# R98 and Its Surroundings: A Minibinder on an STAS Domain

## The site and the starting design

R98 is the most distinctive residue of this site: a long, positively charged side chain on a target helix, within reach of two separate helices of the binder. Around it lie R94 and L95 on the same helix, N100 just beyond, and a second stretch of helix running from S63 through L66, S67 and L70 to H73 and R74. H104 and L105 complete the surface, and D62 and F60 sit in a loop at its edge.

The target is an STAS domain-containing protein from Saccharothrix, and the sequence shown may be only one domain of it. The binder is a minibinder of 72 residues.

Target sequence: MTRAKHLTCTLVSVAAERAAVELSGELVYDLGEELLDVVRQVLAAHRPAVVAVDCSNLTFCDSHGLSLLLSTHRAATTAGAVLLLDSRPAFLDRLLRRTNTYHHLTTATAPGREQQPRS

Starting binder sequence: NAYYELFGGQPNISWEEAMRRLKTLLKEMILFFLGPSGAKERAEKVAEKAKGKSIEEAIEIFLEAMAKVVNQ

Co-folded model of the target and the binder:
Amino acid sequence: MTRAKHLTCTLVSVAAERAAVELSGELVYDLGEELLDVVRQVLAAHRPAVVAVDCSNLTFCDSHGLSLLLSTHRAATTAGAVLLLDSRPAFLDRLLRRTNTYHHLTTATAPGREQQPRS
Amino acid sequence: NAYYELFGGQPNISWEEAMRRLKTLLKEMILFFLGPSGAKERAEKVAEKAKGKSIEEAIEIFLEAMAKVVNQ
């Protein structure tokens, strides 16, 4: 059994202007570039309106991982797409809140758009 | 515990590595909220303020800078 740190980022489906990507493992230093690479390839090849990243199997994320999430979101926005982070574990939500990025990374709106509070 | 949240529970991170990660995160936040011009330089200025400080003090400096970026 290989015990090296790992991250897998896999395009699961592309349909109806939506690309679904599954993220599994640790989004940490030296591993996270695969996410950005996969999303860039998907954007270039399929030009989806939405790239949805399933985070349910994400086990670890640090400040480097957050930096990559921001870069990936920016790449999607530049290509005219919306990046969604679906099924986020609690540790990721805590990191997003600590850094004030929660609102911008968990809504389907461009950066800088203000959204009214809702319960 | 900002240290744990920011560094993912990684023990024994060096001061130099912590600064590199904080600077990178702040640069990406500046790019995200304010645009590409001057993002690296602005992040470097915040890192200069953190020189000579503990990791915990540096974290506070960077979190304050991040809050300002979001609120501009």

Everything here was computed, not measured: the structures are models, and each outcome is a model's estimate of how well the two chains fit together.

In the starting design, binder residue E5 formed a salt bridge with R98, while A2 and L63 lay against the same arginine. L6 hydrogen-bonded to S63 through its backbone. From helix 2 of the binder, R21 reached D62, L25 covered L66, E28 met S67, L70 and S71, and F32 and F33 approached H104. V70, on helix 4, touched N100. Each design below is compared with the current lead, the best found up to that point.

## The edge around D62 and F60

The first substitution was R to Q at position 21, on helix 2 of the binder. R21 formed a salt bridge with the target's D62 and lay against Y29. Predicted affinity was higher with glutamine, and this design became the current lead. Q21 hydrogen-bonded to S63 and rested against H64. The contacts do not show why this exchange should beat a salt bridge, though they suggest that a positive charge was not essential here.

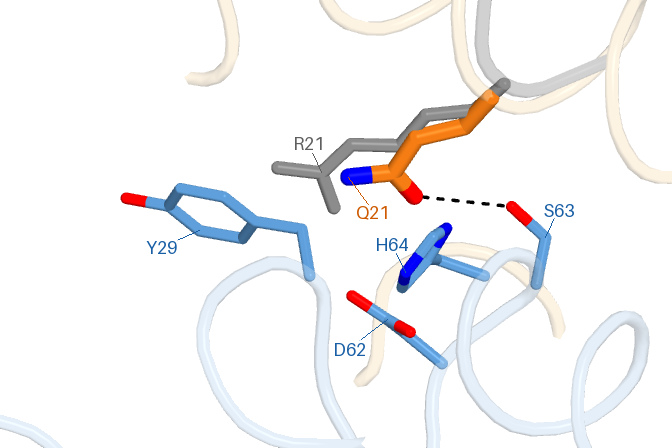
R to Q at position 21, with the old side chain in gray, the new one in orange and target residues Y29, D62, S63 and H64 in blue. Dashes in these pictures mark polar contacts in a single prediction; the text follows the consensus of the predictions, so the two can differ.

Next came G to K at position 8, in the loop after helix 1. G8, with no side chain, only grazed the target's F60. The design ranked lower, and Q21 alone was carried forward. K8 did lie against F60, E5 gained a salt bridge with R94, and M29 reached L70, while L25 lost its backbone hydrogen bond to S67. The contacts give no clear account of the result; more of them did not mean a better prediction.

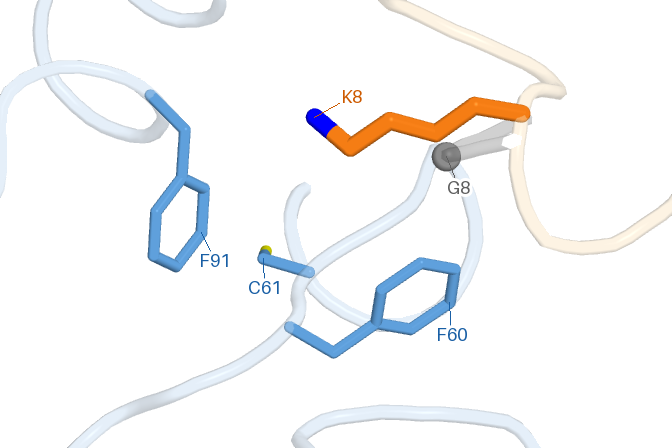
G to K at position 8, near target residues F60, C61 and F91.

## R98 and the histidine patch

At position 5, on helix 1, the substitution was E to F. E5 held the salt bridge with R98. The change was predicted to weaken binding, so E5 stayed. F5 lay against both R94 and R98, but a neutral ring cannot pair with their positive charges as glutamate can, which probably explains the loss.

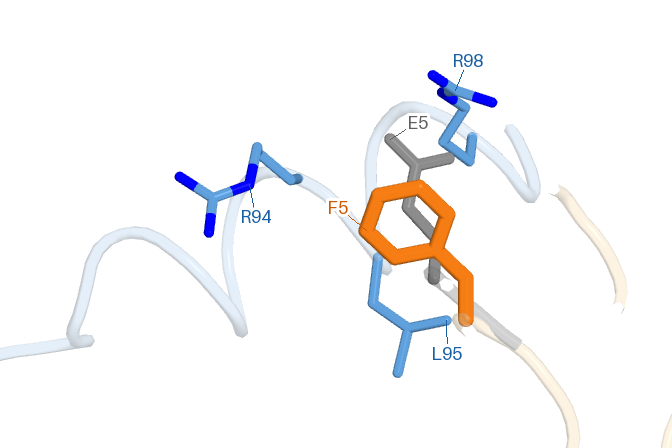
E to F at position 5, facing target residues R94, L95 and R98.

The following design carried F to L at position 32, near the end of helix 2. F32 rested against L70, H73 and H104. Its replacement ranked lower than the current lead, which kept its phenylalanine. L32 touched R74 and H104 but no longer met L70 or H73. Leucine offers the histidines neither an aromatic ring nor a polar group, a plausible reason for the drop.

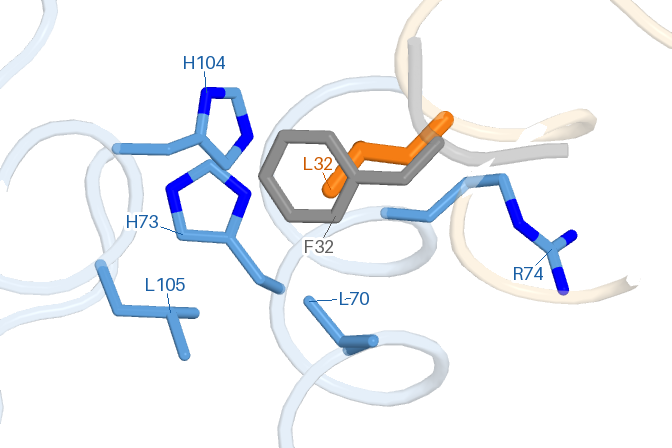
F to L at position 32, with target residues L70, H73, R74, H104 and L105.

## Helix 4 and the loop beside D62

E to Y at position 60 changed a helix 4 residue that had no steady contact with the target. The predicted effect was negative, and E60 was retained. Y60 made no steady contact either, so the interface offers no explanation.

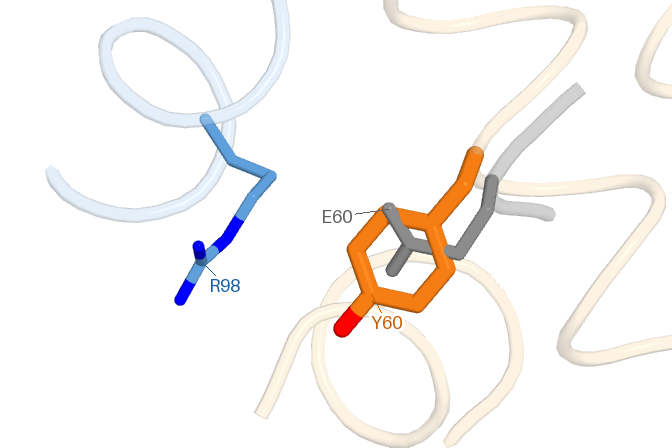
E to Y at position 60, with target residue R98 for reference.

In the loop between helices 1 and 2, Q10 hydrogen-bonded to the target's D62. The substitution there was Q to I. Predicted affinity was lower, and the current lead was unchanged. I10 had no steady contact with the target. Isoleucine's side chain is purely hydrocarbon and cannot hydrogen-bond to D62, which likely accounts for the result.

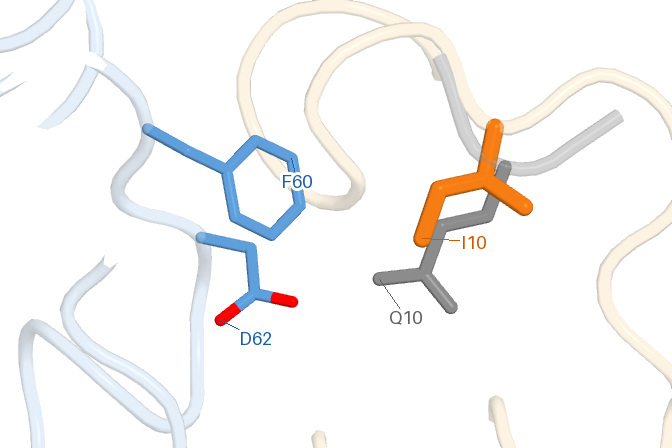
Q to I at position 10, beside target residues F60 and D62.

L to V at position 63 shortened a helix 4 side chain that lay against R98. This design, too, ranked below the current lead, and L63 stayed. V63 made only slight contact with R98 and N100. The smaller side chain probably covered the arginine less well.

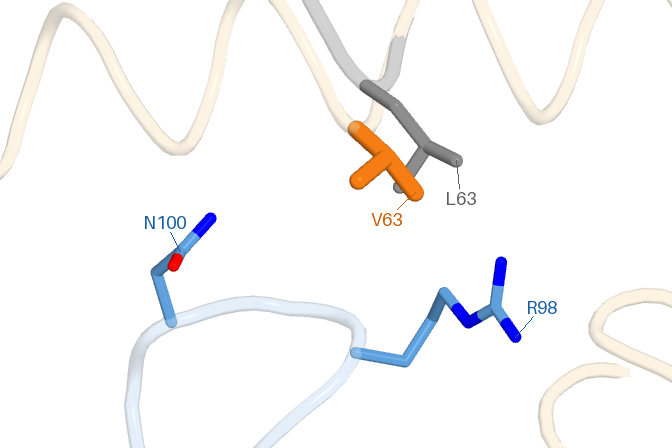
L to V at position 63, near target residues R98 and N100.

## From R74 to S63

On helix 2, L31 rested against the target's R74. The substitution was L to W. It was predicted to weaken binding and was not kept. W31 still lay against R74, so the listed contacts do not explain the difference.

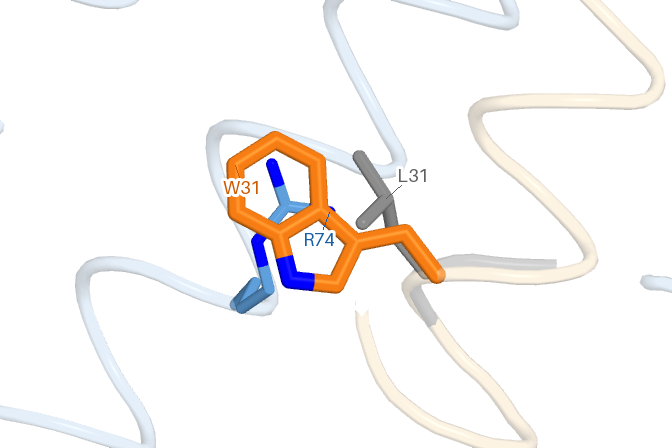
L to W at position 31, against target residue R74.

One design combined three substitutions: F to Q at position 7, Q to Y at position 10 and L to R at position 63. F7 had grazed F60, D62 and S63, Q10 hydrogen-bonded to D62, and L63 lay against R98. The combination ranked far lower, and none of it was carried forward. The model no longer placed the binder with confidence, so no new contacts can be read. Putting a positive R63 near the positive R98 may have contributed, but the three effects cannot be separated.

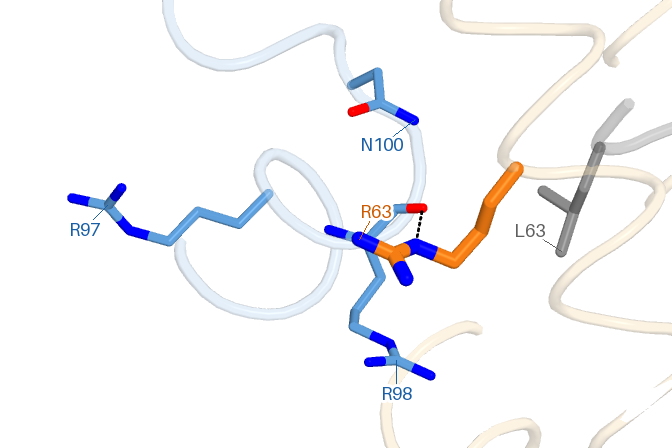
L to R at position 63, from the design that also changed positions 7 and 10, with target residues R97, R98 and N100.

Position 21 was then revisited with Q to E. In the current lead, Q21 hydrogen-bonded to S63 and lay against H64. The predicted effect was negative, and glutamine remained. E21 kept its contact with H64 but lost the hydrogen bond to S63. A negative charge near D62, itself negative, is a likely handicap.

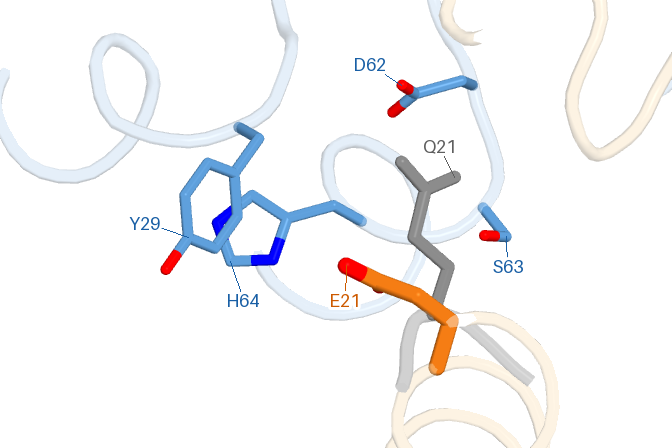
Q to E at position 21, with target residues Y29, D62, S63 and H64.

Another design joined F to M at position 7, Q to F at position 21 and L to A at position 31. The old residues were F7, grazing the loop edge and S63; Q21, bonded to S63; and L31, against R74. Predicted affinity was much lower, and the current lead stood. Again the model gave no trustworthy placement, so the loss cannot be traced to any one of the three.

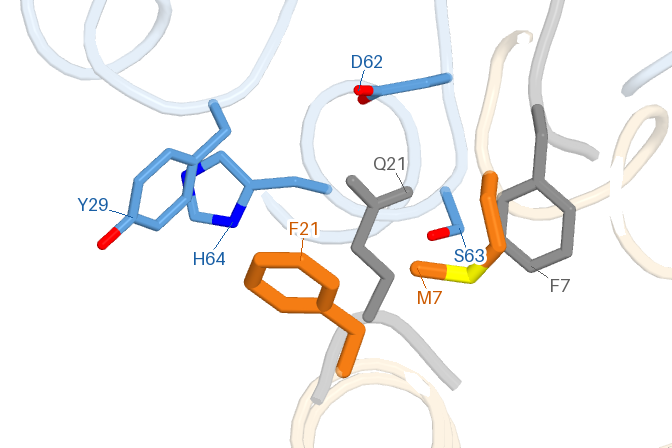
Q to F at position 21 and F to M at position 7, near target residues Y29, D62, S63 and H64.

## The R74 and H104 surface

Three neighbors at the end of helix 2 were changed together: L to I at position 31, F to D at position 32 and F to Y at position 33. L31 lay against R74, F32 against L70, H73 and H104, and F33 against H104. The trio was predicted to strengthen binding, and all three substitutions entered the current lead. I31 and Y33 kept their predecessors' contacts. D32 formed a salt bridge with R74 and a hydrogen bond to H104. Elsewhere, M29 gained L70, L25 lost its backbone bond to S67, and E28 lost its contacts with S67 and S71. The negative charge of D32 beside the positive R74 may have helped, but this design cannot divide the credit.

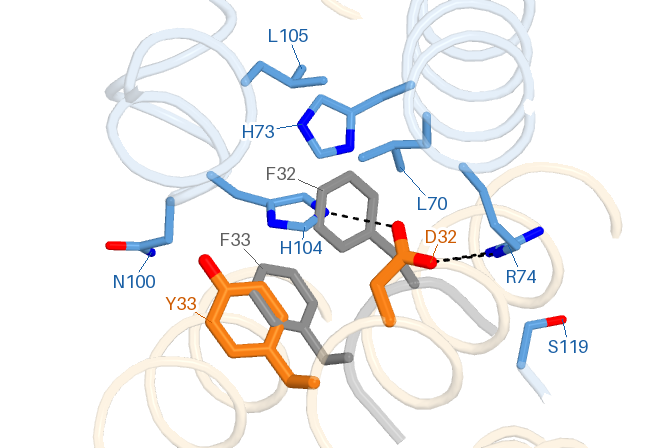
F to D at position 32 and F to Y at position 33, with target residues L70, H73, R74, N100, H104, L105 and S119.

## The S63 backbone

L6, on helix 1, joined the target's S63 backbone to backbone and rested against S63 and L95. The substitution was L to Y. This design ranked far below the current lead, and L6 was retained. No confident placement came with it, so any new contacts are unknown. Tyrosine's greater size may not suit this close-set position.

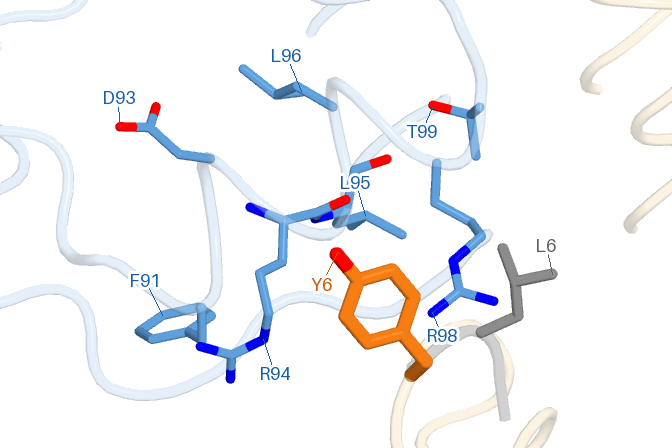
L to Y at position 6, laid onto the earlier design's pose, with target residues F91, D93, R94, L95, L96, R98 and T99.

## L70, H73 and N100

E to A at position 28, on helix 2, removed a charged side chain. In the current lead, E28 formed a salt bridge with R74, hydrogen-bonded to R74 through its backbone, and touched L70. Predicted affinity was higher with alanine, which was carried forward. A28 lay against S67 and L70. D32 gave up its salt bridge with R74 but gained contact with L70 and a hydrogen bond to H73, while M29 lost L70. A small, nonpolar side chain probably suits the surface beside L70 better than a charged one.

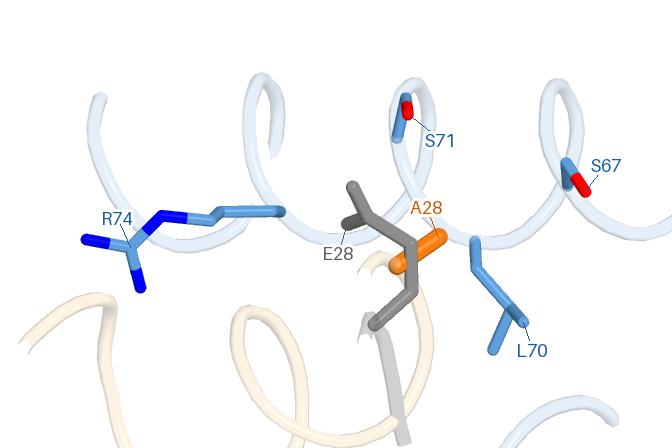
E to A at position 28, with target residues S67, L70, S71 and R74.

D to W at position 32 followed. By now D32 hydrogen-bonded to H73, H104 and the backbone of R74, and also touched L70. The substitution was predicted to weaken binding severely, and aspartate stayed. The model reached no confident placement. Tryptophan is far larger and lacks aspartate's negative charge, so it is a poor stand-in for a residue making so many polar contacts.

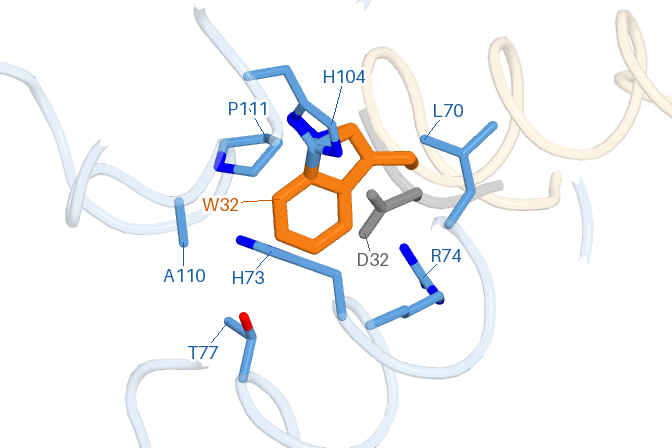
D to W at position 32, among target residues L70, H73, R74, T77, H104, A110 and P111.

The next substitution was Y to F at position 33. Y33 hydrogen-bonded to the backbone of N100 and lay against H104. The design without that hydroxyl ranked higher and became the current lead. F33 kept H104 and lost the bond to N100. The nonpolar ring seems to matter more here than the extra polar contact.

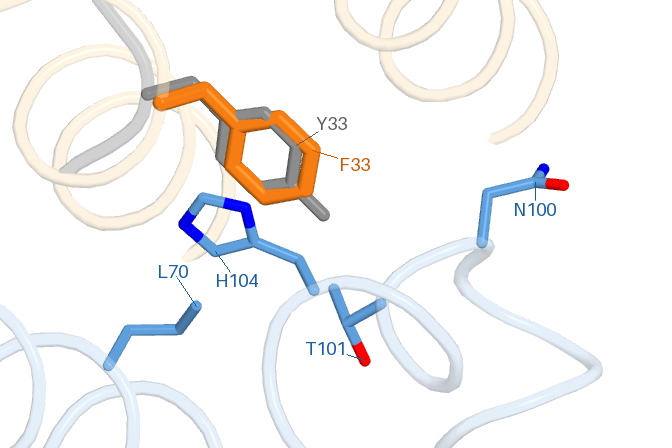
Y to F at position 33, with target residues L70, N100, T101 and H104.

## The start of the chain

N to D at position 1 altered a residue that only grazed R98. Predicted affinity was essentially unchanged, and N1 was kept. D1 grazed R98 just as lightly, so the added negative charge apparently found no firm partner.

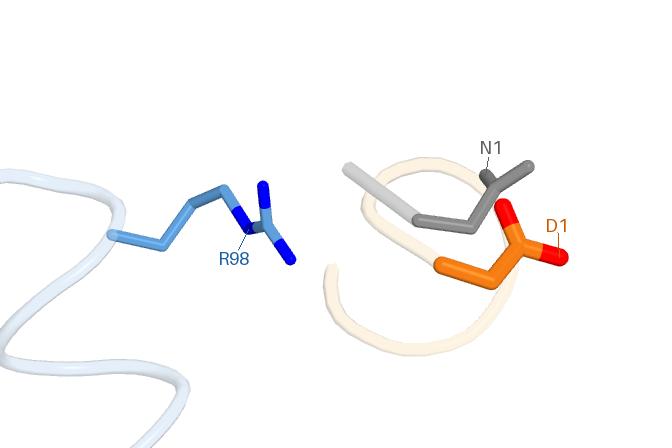
N to D at position 1, near target residue R98.

## The completed interface

The best design overall was therefore the one that restored F33. It differed from the start by Q21, A28, I31 and D32, and ranked far higher, with a confidently predicted interface.

Final binder sequence: NAYYELFGGQPNISWEEAMRQLKTLLKAMIIDFLGPSGAKERAEKVAEKAKGKSIEEAIEIFLEAMAKVVNQ

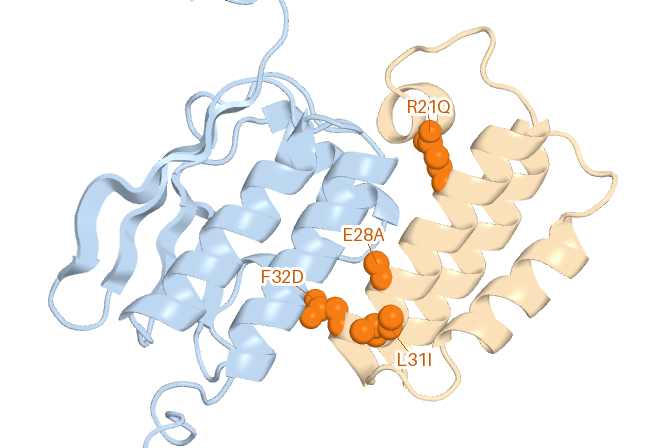
The whole final complex, with the target in pale blue, the binder in pale orange and the side chains that differ from the start as orange spheres.

## What this target wants from a binder

The predictions favor a negative charge facing R98, supplied by E5, with L63 lying against the same arginine. Phenylalanine at position 5 and valine at position 63 both ranked lower. On helix 1, L6 should be left alone, since its backbone pairs with S63 and tyrosine there was predicted to be very damaging.

Near D62 and S63, neutral polar side chains did best: glutamine at position 21 outranked both arginine and glutamate, and glutamine at position 10 outranked isoleucine.

Along helix 2, the predictions favor a small alanine at position 28 beside L70, and phenylalanine at position 33 against H104. Aspartate at position 32 suits the polar surface of H73, R74 and H104, and tryptophan there should be avoided. Aspartate arrived together with I31, however, so the share owed to each remains uncertain.

The predictions also warn against counting contacts. Lysine at position 8 added some and ranked lower, while alanine at position 28 and phenylalanine at position 33 gave up polar bonds and ranked higher. What they favor is charge where it faces an opposite charge, polarity where the target can answer it, and compact nonpolar side chains elsewhere.